Interviewer: Which surface does the binder cover? The target is a DNA-binding helix-turn-helix domain protein from unclassified Dolichocephalovirinae.

Target: MGRPATVDPMDVVAFVRAGNLAAEAARQFNISRVRVRQILLDKAPDLIPNKPRNVPRDEARAMKRRQKNLMKETLDALTSTQTKVEAAAKLDLTVSGLNSRIARLGIEHKVALEDRTADLKERTRKALKAAPSKAQAARDLGISPSGLNSRIERFGLVDPFNPLLAANG

Starting minibinder: SEEEARRAARRANELFNQGLDLLEELVDAGVDASEFYRALLRYMEPPPHPSEYARRAAEAERDLERYRRRLERARRRARRR

Designer: Mainly two helices, rich in arginine and lysine, and their neighboring loops. Binder L20, L40, L41 and M44 gather around target M63, while binder D21, E24 and D28 pair with basic side chains. All structures and outcomes here are computed, not measured.

Interviewer: What does the first round do, with F16I+G30D+R55E in the binder?

Designer: Predicted binding is much stronger, making this the running best. I16 only grazes target Q67, where phenylalanine packed, but binder N17 gains a hydrogen bond to Q67, and N13 one to target R104. The smaller side chain may make room for these polar partners. D30 and E55 make little or no contact, though added negative charge could suit this basic surface. No substitution can take sole credit.

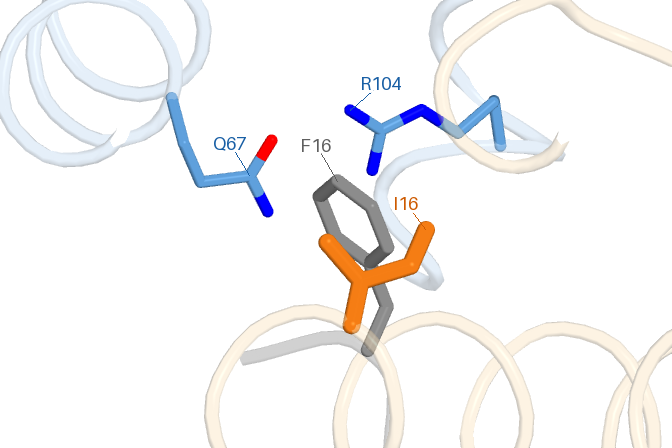
F16I near target Q67 and R104, with the old side chain gray, the new orange and target residues blue. These views use one predicted model apiece and draw its polar contacts as dashes; the discussion ignores those that don't recur across predictions.

Interviewer: Building on that, L23F+D28E?

Designer: It ranks far lower, with no reliable placement on the target. In the first helix, L23 rested against target A60 and D28 paired with target R57. A ring may crowd that small alanine, or the longer acid may misplace its charge.

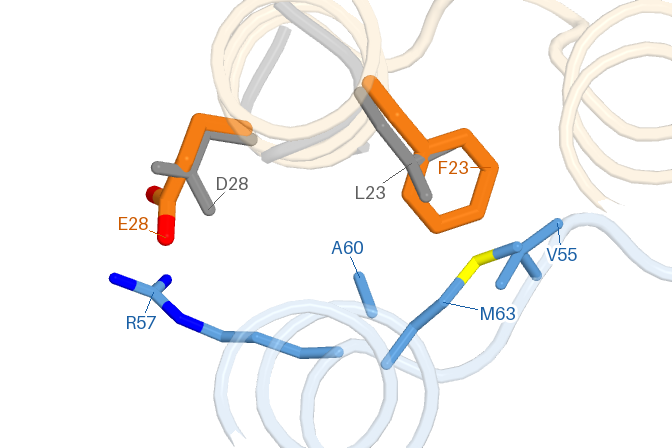
L23F+D28E overlaid on the earlier pose, near target R57 and A60.

Interviewer: And S34F+Y37V, in the second helix?

Designer: The pair is computed to be strongly unfavorable, and its position is uncertain. Y37 lay against target V55, E59 and M63, hydrogen-bonding to E59. Valine lacks both that reach and the hydroxyl, while phenylalanine adds bulk where S34 skimmed the target loop.

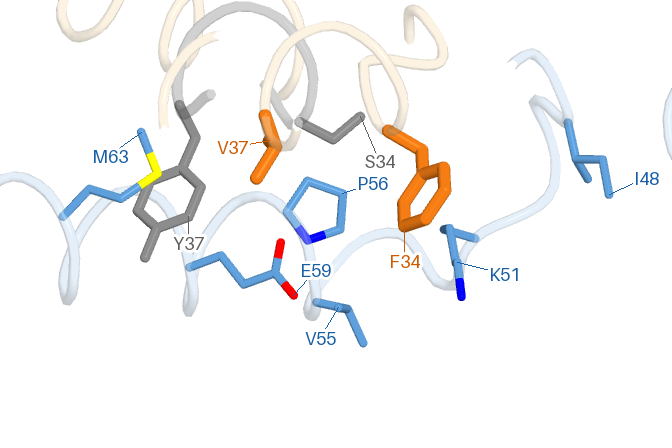
S34F+Y37V with target V55, E59 and M63.

Interviewer: What about R7E+V27A+L41T?

Designer: Predicted binding is much weaker, and the binder shifts. A27 keeps target R57 but loses V55, and T41 scarcely reaches target M63, which leucine packed against. Binder V31 and A33 lose their backbone hydrogen bonds to target N54. Position 7 has no lasting contact either way, so reduced hydrophobic packing is the likelier cause.

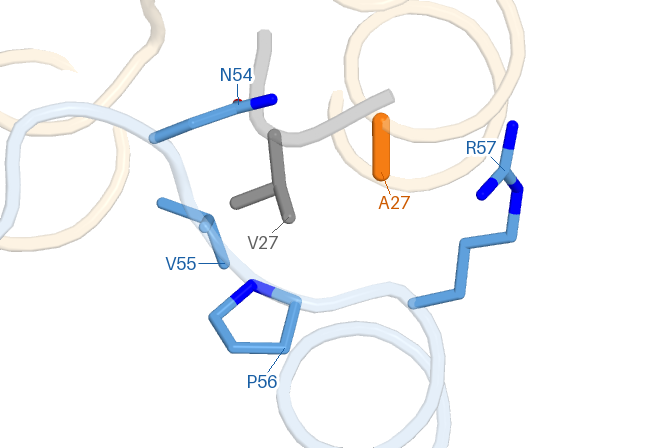
V27A beside target V55 and R57.

Interviewer: How does V31S+P46W fare?

Designer: It is predicted to bind far worse, without a trustworthy pose. Both are loop positions: V31 bonded through its backbone to target N54, and P46 sat against target S100 and R104. Serine could keep that bond, but either substitution might reshape its loop.

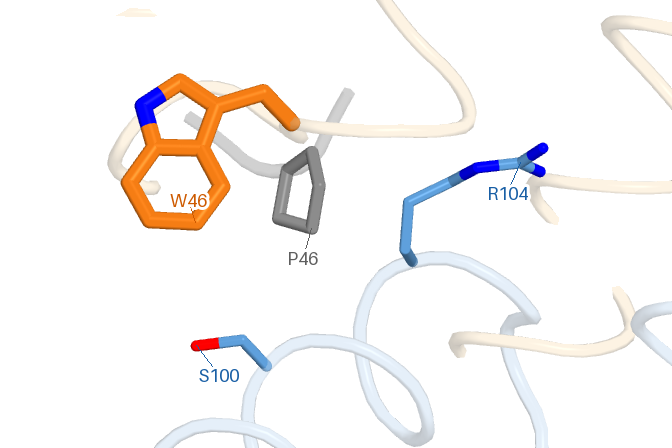
P46W superimposed on the earlier pose, by target S100 and R104.

Interviewer: Next, A9V+Y43D?

Designer: This ranks much lower, and no arrangement is convincing. A9 and Y43 only brushed the target around R104, so contacts explain little. Valine and aspartate both form helices less readily than the residues they replace, which might matter.

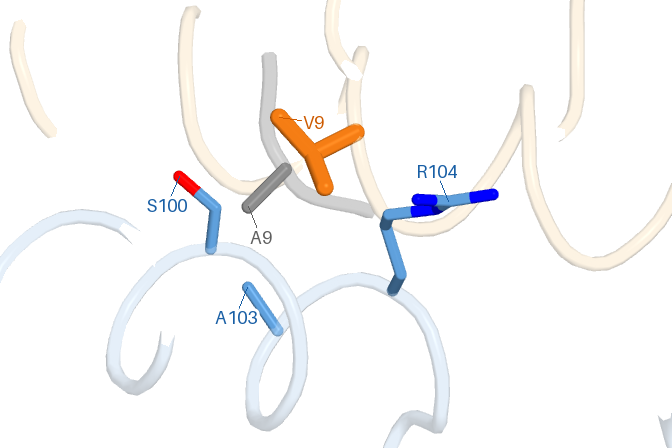
A9V near target A103 and R104.

Interviewer: What happens with R6F+A33W+Y53W?

Designer: Predicted binding is far weaker, and the binding mode is unresolved. R6 lay against target E108, and A33 sat at target N54. Y53, in the third helix, packed against target A103 and R104 and hydrogen-bonded to the R104 backbone. The larger rings may not fit, and tryptophan lacks tyrosine's hydroxyl.

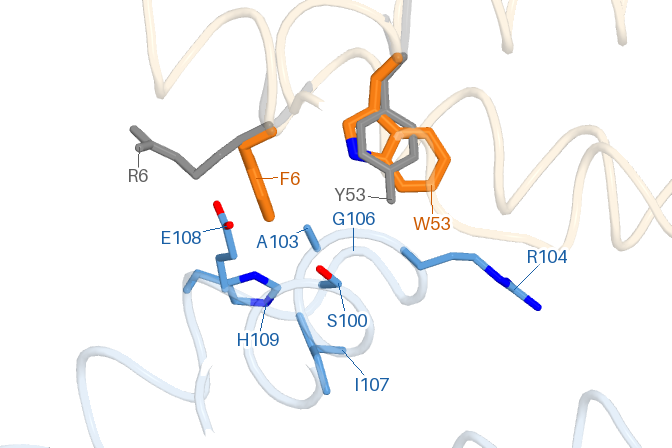
R6F and Y53W placed on the earlier pose, with target A103, R104 and E108.

Interviewer: And R10K+D30G+Y53I?

Designer: The set is computed to be highly unfavorable. I53 has no stable target contact, K10 only skims target G106 where arginine packed, and G30 stays peripheral. The hydrogen bonds from binder N13 to target R104 and binder N17 to target Q67 disappear. Losing the tyrosine plausibly loosens this region, though that effect isn't isolated.

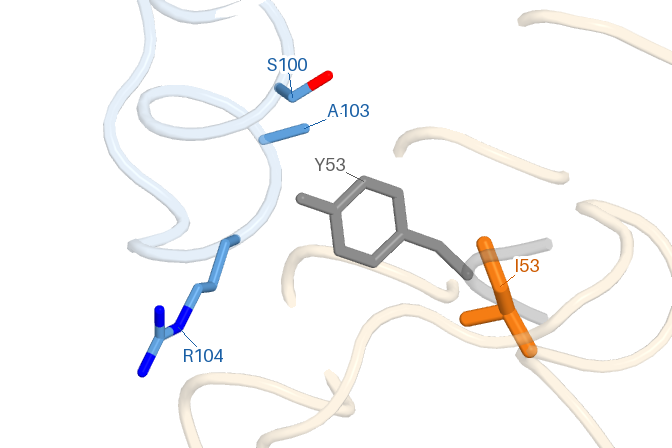
Y53I opposite target S100, A103 and R104.

Interviewer: What does I16V+D28H do?

Designer: It ranks far below the running best. H28 still touches target R57, but the mostly neutral histidine gives up aspartate's salt bridge. V16 no longer reaches target R104, and binder N17 loses its bond to target Q67. Either lost polar link could contribute.

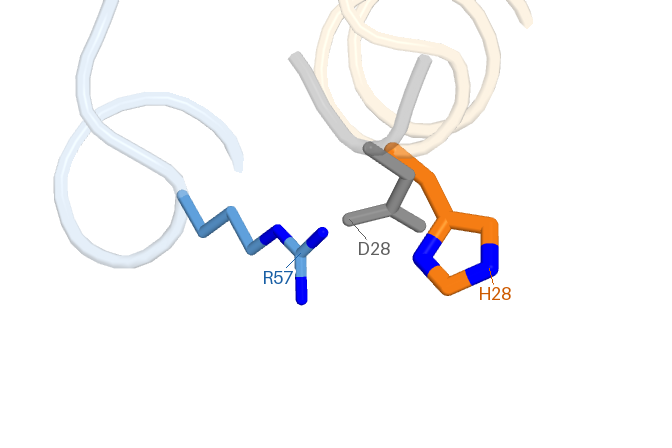
D28H beside target R57.

Interviewer: Then L20V+E24D+D30W?

Designer: It is predicted to bind much worse, with no dependable pose. L20 nestled among target M63, K64 and Q67, and E24 formed a salt bridge with K64. Shorter side chains may fall short of those partners, while W30 puts bulk near target N54.

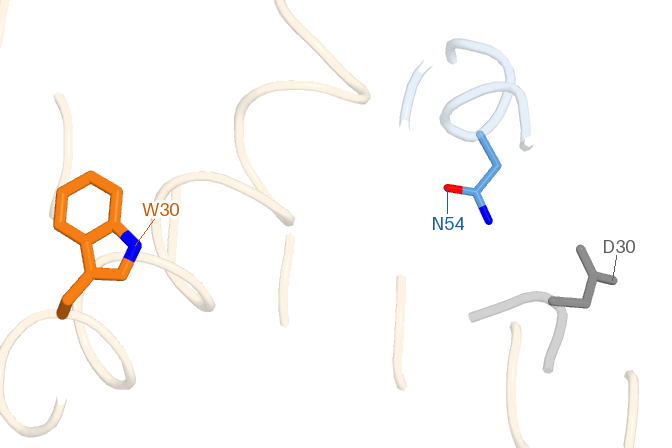
D30W overlaid on the earlier pose, near target N54.

Interviewer: How about L41F+P46L+Y53W?

Designer: Predicted binding is considerably weaker. F41 still meets target M63, but L46 and W53 lose the hold that proline and tyrosine had around target R104. Binder N13 and N17 also shed hydrogen bonds. That suggests the R104 region needs particular shapes, not simply large hydrophobic groups.

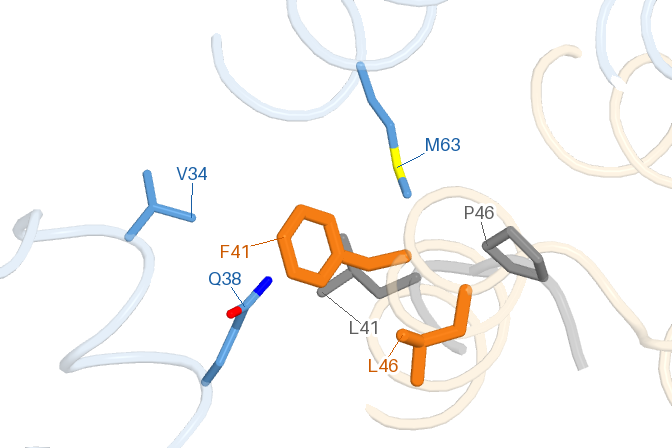
L41F+P46L, with the old binder laid onto the new pose, and target V34, Q38 and M63.

Interviewer: And A9D+N13Q?

Designer: The variant ranks far lower and cannot be placed reliably. N13 bridged target Q67 and R104 with hydrogen bonds and packed against L105. Glutamine keeps the amide, but its extra carbon may spoil that geometry. D9 also introduces charge beside target A103, where alanine made only slight contact.

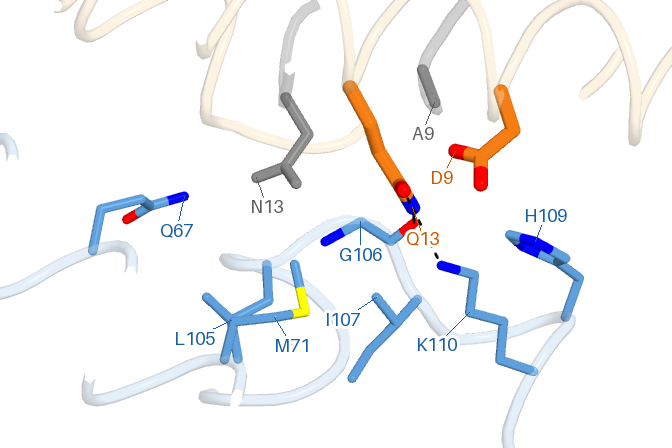
A9D+N13Q with target Q67, L105 and G106.

Interviewer: What comes of Y43K+R70E?

Designer: It is predicted to bind better and becomes the running best. Y43 only grazed target R104; K43 hydrogen-bonds to it through the binder's backbone, as neighboring M44 loses its equivalent bond. E70 makes no persistent target contact. With a bond merely changing hands, the contacts don't clearly explain the gain.

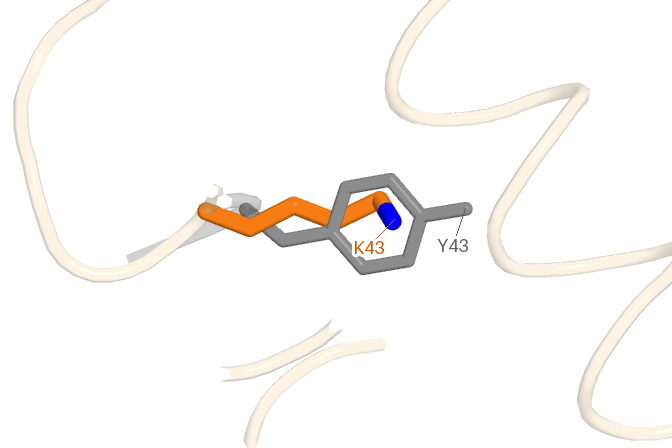
Y43K, with no target residue near enough to draw.

Interviewer: From there, D28A+V31A+Y37K?

Designer: That is computed to be very unfavorable, leaving the pose in doubt. Alanine cannot replace D28's salt bridge to target R57, and lysine puts charge where Y37 covered hydrophobic target V55 and M63. V31 bonded to target N54 through its backbone, so that substitution is harder to interpret.

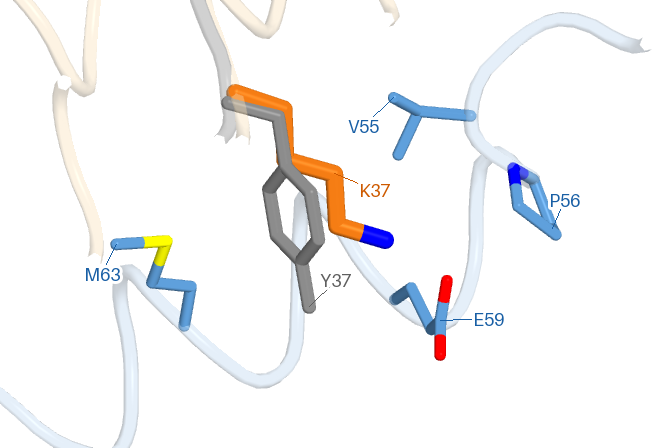
Y37K superimposed on the earlier pose, with target V55, E59 and M63.

Interviewer: And L20M+L23Y?

Designer: Predicted binding is much weaker, again without a credible placement. L20 fitted against target M63, K64 and Q67, and L23 against A60. As with phenylalanine earlier, a ring at 23 may be too bulky, and methionine may not reproduce leucine's branched fit.

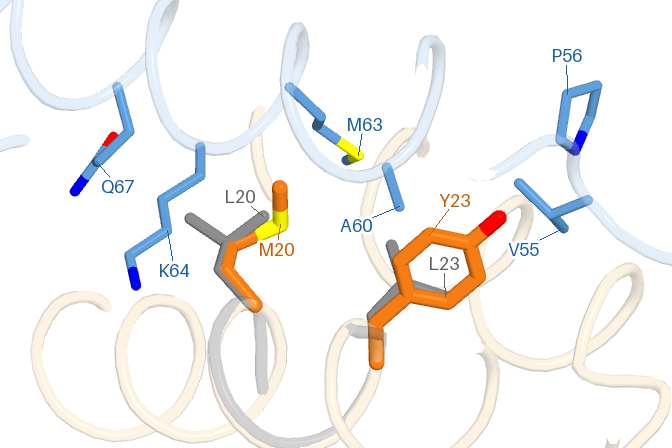
L20M+L23Y laid onto the earlier pose, near target A60, M63, K64 and Q67.

Interviewer: Which design ranks highest overall?

Designer: The one carrying F16I+G30D+R55E+Y43K+R70E. It ranks far above the start, and its predicted interface is confident.

Final design: SEEEARRAARRANELINQGLDLLEELVDADVDASEFYRALLRKMEPPPHPSEYAERAAEAERDLERYRRELERARRRARRR

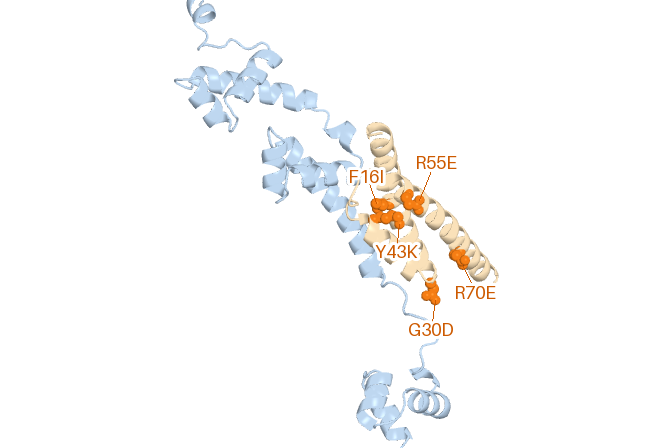
The final complex, target pale blue and binder pale orange, with side chains changed from the start as orange spheres.

Interviewer: So what does this target want from a binder?

Designer: The predictions favor a hydrophobic center: binder L20, Y37, L40, L41 and M44 around target M63, with L23 and V27 alongside. Acids line the edges, with binder D21 and E24 meeting target K64, D28 meeting R57, and E45 meeting R66. Binder R6 pairs with target E108.

They also favor short amides at binder 13 and 17 for target Q67, proline at 46 and tyrosine at 53 against target R104, and a binder loop whose backbone meets target N54.

They argue against adding rings at close contacts, shortening the packing residues, or disturbing the acid at 28. Since substitutions always come in groups, these preferences are inferences rather than isolated effects.